The starting design is a 76-residue minibinder whose two helices lie along a helical face of the target, a DUF4398 domain-containing protein.

Target sequence: MKQMLMWMAASLTVFLVGLGCSSTHQLATETIYDAKVQIEAAKTSDAQNLAPQELADAEQMLGRSEEMLNEGKETEAYRLGMRAQLKARIAAALAVANQLEAKASSTEEELELKLKAAAAAHRDLEQAEQELEELQSTPEE

Starting design: DDAKKKIKAAKKALAALYSAIREIAKIVDDLEDDDPDDEDEDEFKKLVSELMKLVDAILDEAKKIQKKIKKLEKKA

Co-folded model of the target and the binder:
């Protein structure tokens, strides 16, 4: 177990030659991964259509974070990755809110149509009851 | 008529949640990248983490509203 952890740390250090800040590199790498996960979650909520600016901002910040990490600017990569993750969460939340508003409006419209149909049926029933009552009450019969 | 009032309340609650998310987005847009000291890094991490928790809480509240809308949809 110690050998595997050392191998993983050595691999990350070799990949980012010249920095010597392997714990900061791991933090930035994990943050970038988390941002990618949140961007995909936002896309699952249809943020491409429902929160496109926030999703695009998150993707741009993620790209800049990856560039900073490749340049050995690990603190900048971490900060951009954290912002990308937050923007992706915001994009997902806005997308969900927009979906629910559209669903609420559609349900309201369906209810309105059903209430109009029920009112029309009720009036037709009242008219039929009046006609039946007139037939039963007509003195000529 | 009761279902109509409940759906209007749900839309009002969603508008409030949307407005809260927009305010959080403005806070995020006002974050500055160019503060270099170590206290700013800790404050940045705390602020972003608290904003993530707040967005998650708002999303959880939206899911409760979703369940209410689904119940009303079955009656419609």
């Amino acid at each position: 177990m110690k050998q595997m952890l050392m191998w993983m740390a050595a691999s990350l250090t070799v990949f980012l030659v010249g920095l010597g800040c392997s714990s900061t590199h791991q933090l930035a790498t994990e943050t970038i991964y988390d941002a990618k996960v949140q961007i995909e979650a936002a896309k699952t909520s249809d943020a491409q259509n429902l929160a496109p600016q926030e999703l695009a901002d998150a993707e741009q910040m993620l790209g800049r974070s990856e560039e900073m990490l490749n340049e050995g600017k690990e603190t900048e990569a971490y900060r951009l990755g954290m912002r990308a993750q937050l923007k992706a969460r915001i994009a997902a939340a806005l997308a969900v809110a927009n979906q629910l508003e559209a669903k609420a409006s559609s349900t309201e419209e369906e209810l309105e149509l059903k209430l109009k149909a029920a009112a029309a049926a009720h009036r037709d029933l009242e008219q039929a009851e009046q006609e039946l009552e007139e037939l039963q009450s007509t003195p000529e019969e | 008529d009761d279902a109509k009032k409940k759906i209007k309340a749900a839309k009002k609650a969603l508008a409030a949640l949307y407005s809260a998310i927009r305010e959080i987005a403005k806070i995020v847009d006002d974050l500055e990248d160019d503060d270099p000291d170590d206290e700013d890094e800790d404050e940045f991490k705390k602020l972003v983490s608290e904003l993530m928790k707040l967005v998650d809480a708002i999303l959880d509240e939206a899911k409760k509203i979703q369940k209410k809308i689904k119940k009303l949809e079955k009656k419609a």

Binder I21, V28, V48, L51 and V55 cover a hydrophobic strip formed by target L86, I90, A93 and L94. Salt bridges flank it, joining the first helix to target E54, K87, E101, E108 and E112, and the second to target R79, R89 and K103. All structures and outcomes here are computed predictions, untested by experiment. Each trial edits the binder and is compared with the incumbent, the best design so far.

## Trial 1: K11P and D40S

With K11P and D40S, predicted affinity falls. In the first helix, K11 packs against target E101 and A104, forms salt bridges with E101 and E108, and hydrogen-bonds to S105. Binder D40 only grazes target R79. The variant has no reliable pose from which to read contacts. Proline removes a charge and disrupts helices, making it the likelier culprit, though neither edit is isolated.

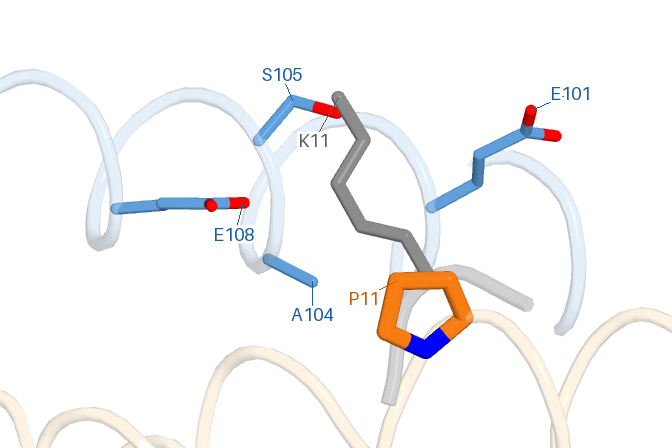
K11P near target E101, A104, S105 and E108, with the old side chain gray, the new one orange and target residues blue. Only one of the repeated predictions is pictured each time, with dashes for its possible hydrogen bonds; some don't hold up in repeat predictions, and the text doesn't count them.

## Trial 2: K11A and A76S

The predicted effect of K11A with A76S is negative. Alanine suits a helix but cannot replace lysine's salt bridges. At the binder's C-terminus, serine adds polarity where A76 rests on target L111 and makes a backbone hydrogen bond to K114. Either could matter, and the variant's placement is too uncertain to tell.

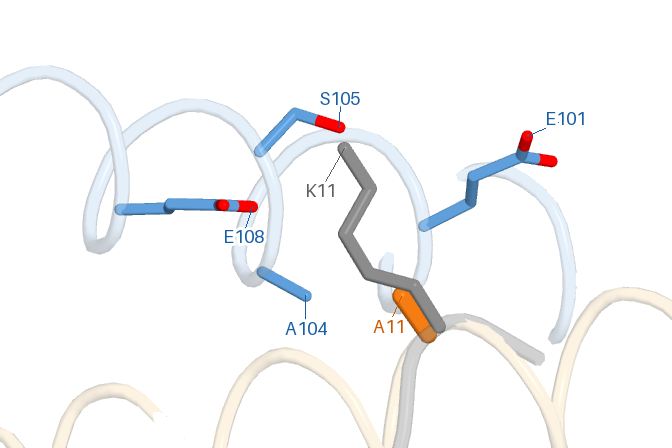
K11A beside target E101, A104, S105 and E108.

## Trial 3: K11I and A76S

Pairing K11I with A76S gives a predicted loss. Isoleucine offers more packing surface than alanine, yet again no dependable pose emerges. All three K11 replacements remove a positive charge between target E101 and E108, a plausible common cause, although each comes with a second edit.

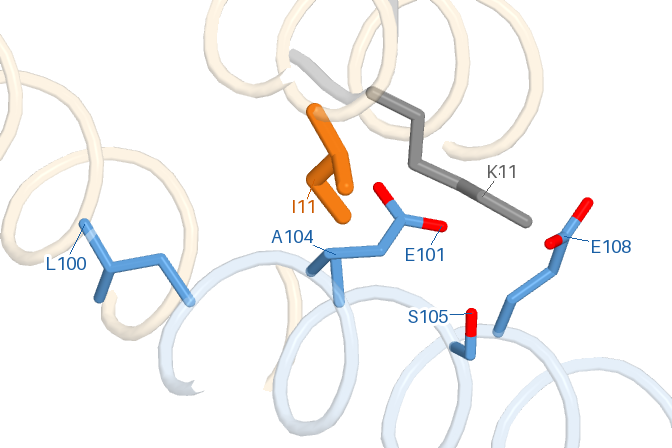
K11I laid onto the earlier design's pose, near target E101, A104 and E108.

## Trial 4: K4E

K4E lowers predicted affinity. Near the start of the first helix, K4 lies against target E112 and forms a salt bridge with it. The variant cannot be placed with confidence, but swapping that attraction for repulsion between glutamates is a reasonable explanation.

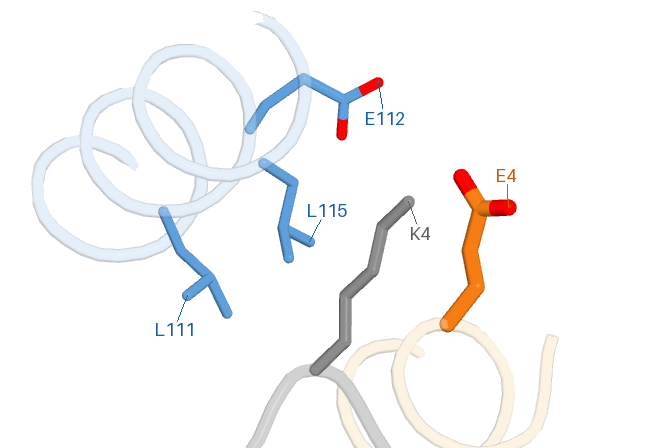
K4E laid onto the earlier design's pose, near target L111, E112 and L115.

## Trial 5: E41N and V48S

E41N and V48S leave predicted affinity about level. Early in the second helix, N41 replaces a salt bridge to target R79 with a hydrogen bond. S48 only brushes target M82 and L86, where valine packs, while binder P36 gains packing on R79. These changes may offset one another. The starting design remains the incumbent.

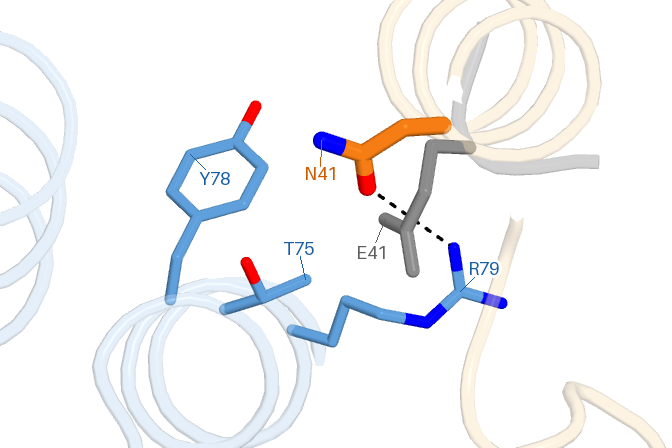
E41N beside target T75, Y78 and R79.

## Trial 6: M52L and A62W

For M52L with A62W, the predicted effect is negative. Midway along the second helix, M52 spreads across target M82, Q85, L86 and R89, while binder A62 scarcely reaches target V96 and L100. Branched leucine might fit poorly, or tryptophan might crowd the interface. With no trustworthy pose, the cause stays open.

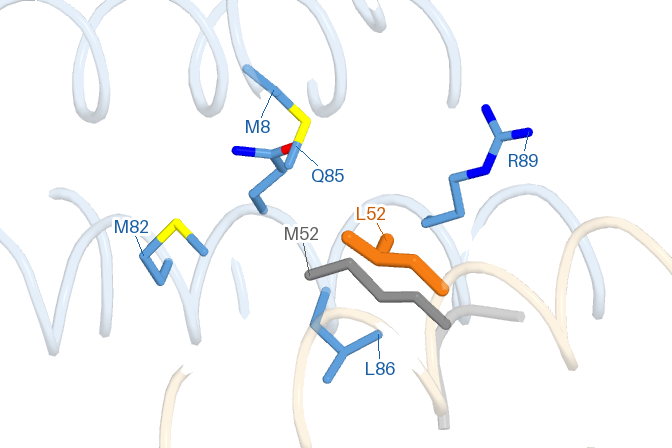
M52L among target M82, Q85, L86 and R89.

## Trial 7: L72K and E73F

L72K and E73F produce a predicted loss. Late in the second helix, L72 has only a glancing contact with target T107, and E73 pairs with target K103 while sitting near the like-charged E110. Phenylalanine cannot keep that salt bridge, and lysine changes the local charge further. The pose is uncertain, and neither edit can be singled out.

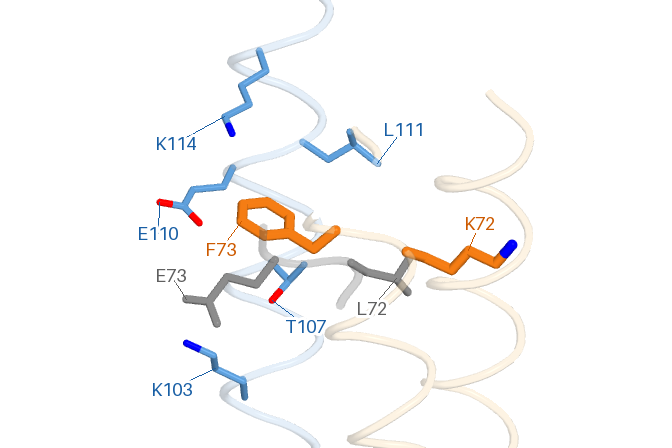
E73F and L72K near target K103, T107, E110 and L111.

## Trial 8: A25D

With A25D, predicted affinity rises sharply. Late in the first helix, A25 simply packs against target I90. Aspartate keeps that contact and adds a salt bridge to target K87, which binder D29 already engages. The new pairing apparently outweighs both the nearby negative charge of target E54 and the loss of binder V28's packing on K87. Binder E73 also no longer sits close to target E110. A25D is carried forward.

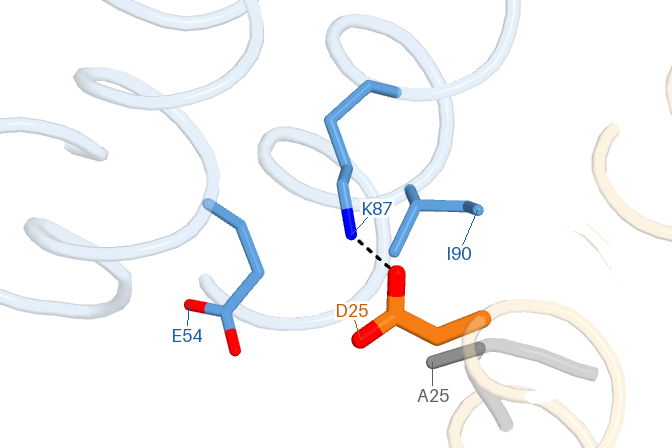
A25D beside target E54, K87 and I90.

## Trial 9: M52N and K70N

Together, M52N and K70N give a predicted gain. N52 trades methionine's broad packing for hydrogen bonds to target R89, one involving backbone. Binder K70 has no stable target contact, whereas N70 hydrogen-bonds to target K103. Both amides offer an oxygen to a basic side chain, so either may help.

Elsewhere, binder L14 picks up target E101, binder K45 meets target Y78, and binder K75 makes a backbone hydrogen bond to target K114, while binder L59 leaves target V96. Both edits join the incumbent.

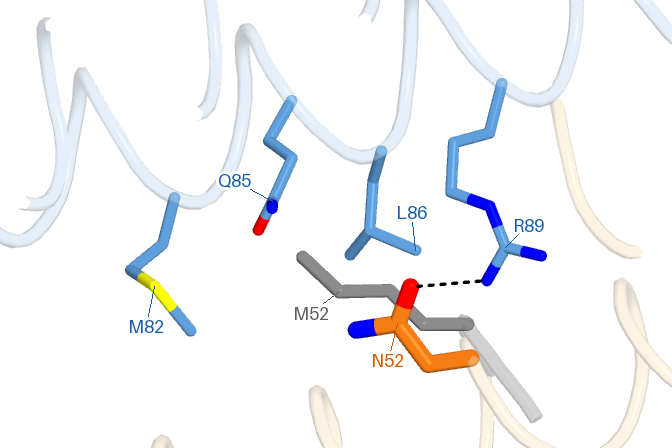
M52N among target M82, Q85, L86 and R89.

## Trial 10: N52V and A76W

N52V with A76W brings a large predicted loss. Valine's side chain cannot hydrogen-bond to target R89 as asparagine's does, and tryptophan puts a bulky ring where A76 rests on target L111. The variant has no credible pose, so lost bonding and crowding both remain possible causes.

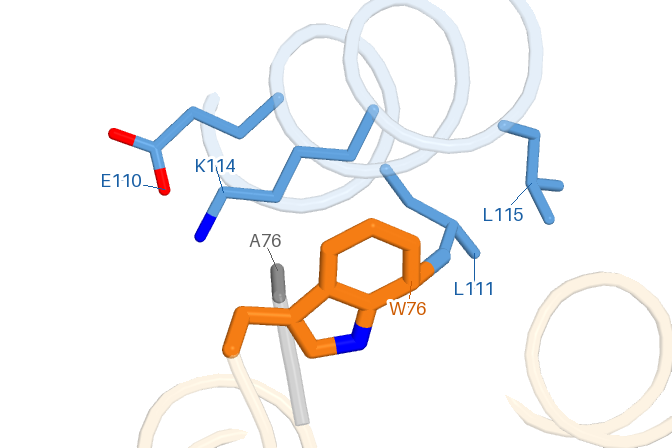
A76W near target E110, L111, K114 and L115.

## Trial 11: I24R

The predicted effect of I24R is strongly negative. In the incumbent's first helix, I24 packs against target I90 in the hydrophobic strip. The variant's binding geometry is unresolved, but a long, charged side chain is probably hard to accommodate on this nonpolar surface.

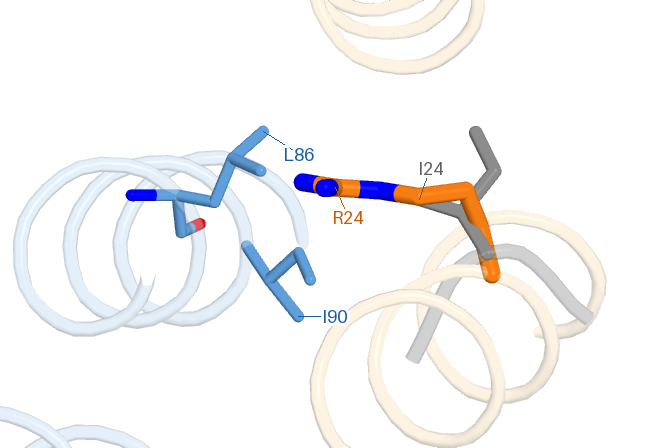
I24R laid onto the earlier design's pose, near target L86 and I90.

## Trial 12: Y18K and V55I

Predicted affinity rises with Y18K and V55I. Midway along the first helix, Y18 packs on target L94 and A97. Lysine keeps those contacts and extends to target E101 for packing and a salt bridge, also hydrogen-bonding to N98. Its hydrocarbon stem and charged tip seem well matched to this boundary between nonpolar and polar surface. I55 packs against target R89, as valine does.

Binder V28 regains target K87, binder D29 adds a backbone hydrogen bond to target R83, and binder I69 meets target L100. Binder A3, R22 and K75 lose contacts with target L111, L94 and K114, respectively. K18 offers the clearer explanation, but the gain belongs to the pair, and both are kept.

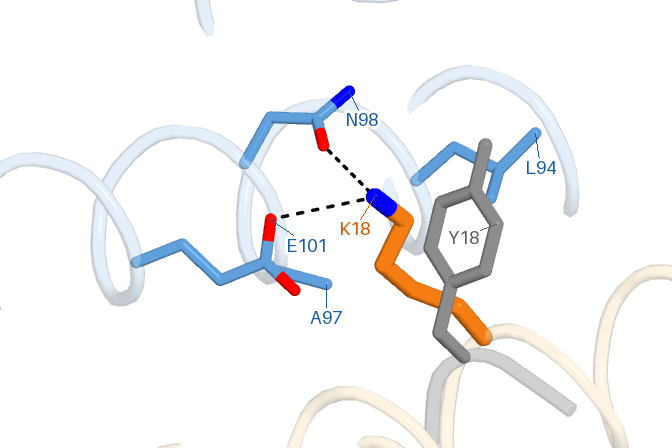
Y18K beside target L94, A97, N98 and E101.

## Trial 13: E41M

E41M makes little predicted difference. In this incumbent, E41 only skims target R79, while methionine packs against both Y78 and R79. Extra contact at this edge of the interface seems to be worth little, and the edit is dropped.

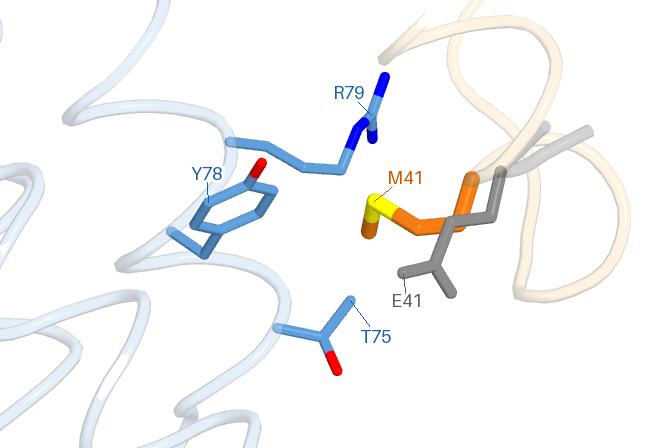
E41M near target T75, Y78 and R79.

## Trial 14: P36N and A76M

With P36N and A76M, predicted affinity holds roughly steady. In the connecting loop, N36 loses proline's packing on target R79. M76 keeps the backbone hydrogen bond to target K114 and packs against T107, E110, L111 and K114. Binder E73 gains contacts with target K103 and T107, but binder D29 loses its bond to target R83 and binder I69 leaves target L100. Gains and losses may cancel, and neither edit is kept.

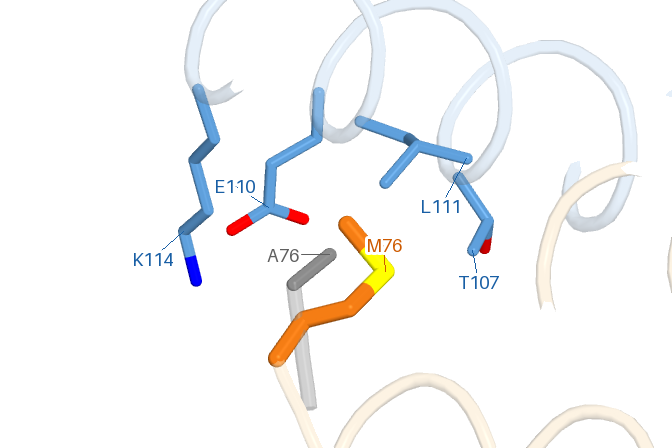
A76M among target T107, E110, L111 and K114.

## Trial 15: E41Q

The predicted effect of E41Q is neutral. Glutamine packs on target Y78 and hydrogen-bonds to R79, which glutamate hardly reaches. As with methionine, added contacts here bring no clear benefit, so E41 stays.

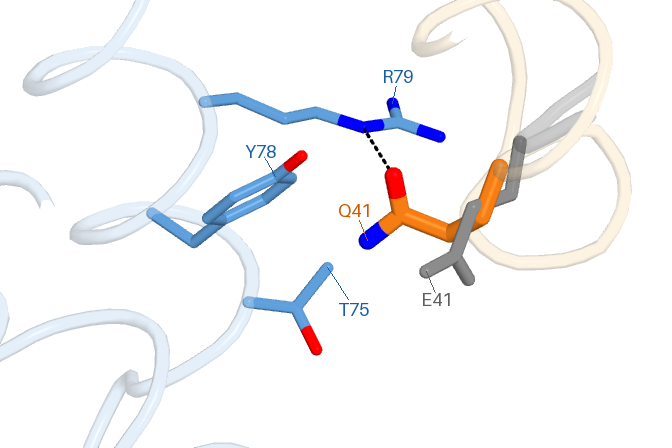
E41Q beside target T75, Y78 and R79.

## Trial 16: D40S and E73Q

D40S and E73Q yield neither a clear predicted gain nor a loss. S40, like aspartate, only grazes target R79. Q73 gives up the salt bridge to target K103 for packing and a hydrogen bond on T107, suggesting that this bridge is replaceable. The tolerance of D40S also points toward proline in trial 1, though the background differs. The incumbent stands.

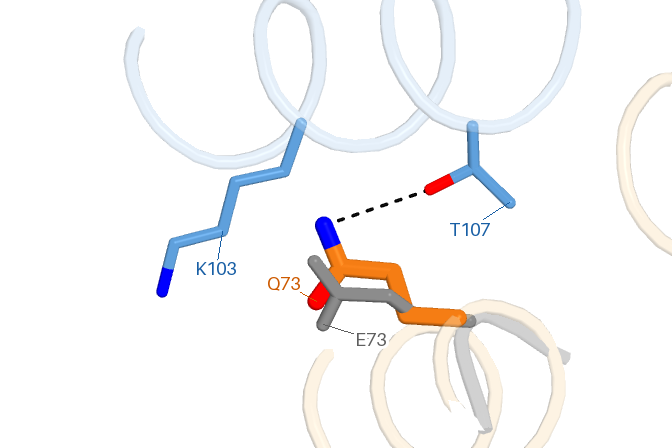
E73Q near target K103 and T107.

## Trial 17: D1S

Predicted affinity is essentially unchanged by D1S. Neither residue holds a lasting target contact at the binder's N-terminus, which fits the outcome. D1 is retained.

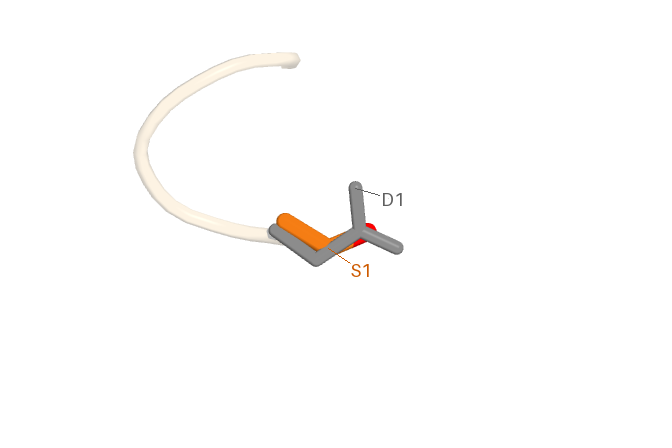
D1S, with no target residue close enough to be drawn.

## The final design

The best design overall comes from trial 12 and carries Y18K, A25D, M52N, V55I and K70N. Its interface is confidently modelled, and its predicted gain over the start is large.

Final sequence: DDAKKKIKAAKKALAALKSAIREIDKIVDDLEDDDPDDEDEDEFKKLVSELNKLIDAILDEAKKIQKKINKLEKKA

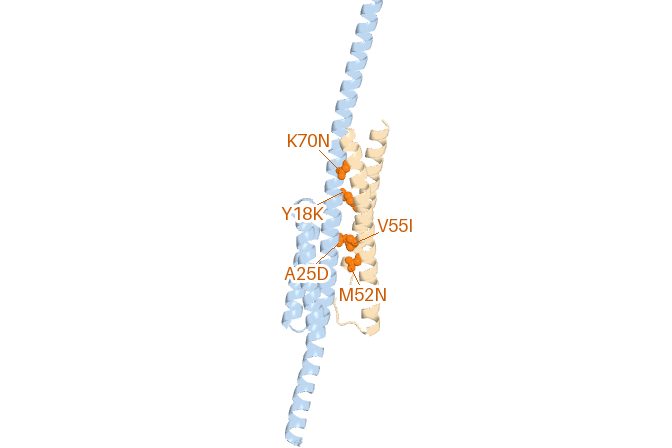
The final complex, with the target pale blue, the binder pale orange and side chains that differ from the start as orange spheres.

The predictions favor a nonpolar center with well-matched polar borders. Binder I21, I24, V28, V48 and L51 cover the strip from target L86 to L94, and binder I7, L14 and I69 continue the packing around target L100 and A104.

Along the first helix, they favor lysines at binder positions 4, 11 and 18, facing target E112, E108 and E101, and aspartates at 25 and 29, facing target K87. A25D is the only edit to give a predicted gain alone. Along the second helix, they favor asparagines at 52 and 70, bonding to target R89 and K103, though these are tested only as a pair. Binder D56 and I55 also engage target R89. Binder positions 1, 40 and 41 appear tolerant.

The clearest things to avoid, on these predictions, are arginine at binder position 24 and glutamate at 4. Removing lysine from 11, or introducing large aromatics at 62, 73 or 76, also accompanies predicted losses, but always alongside another edit.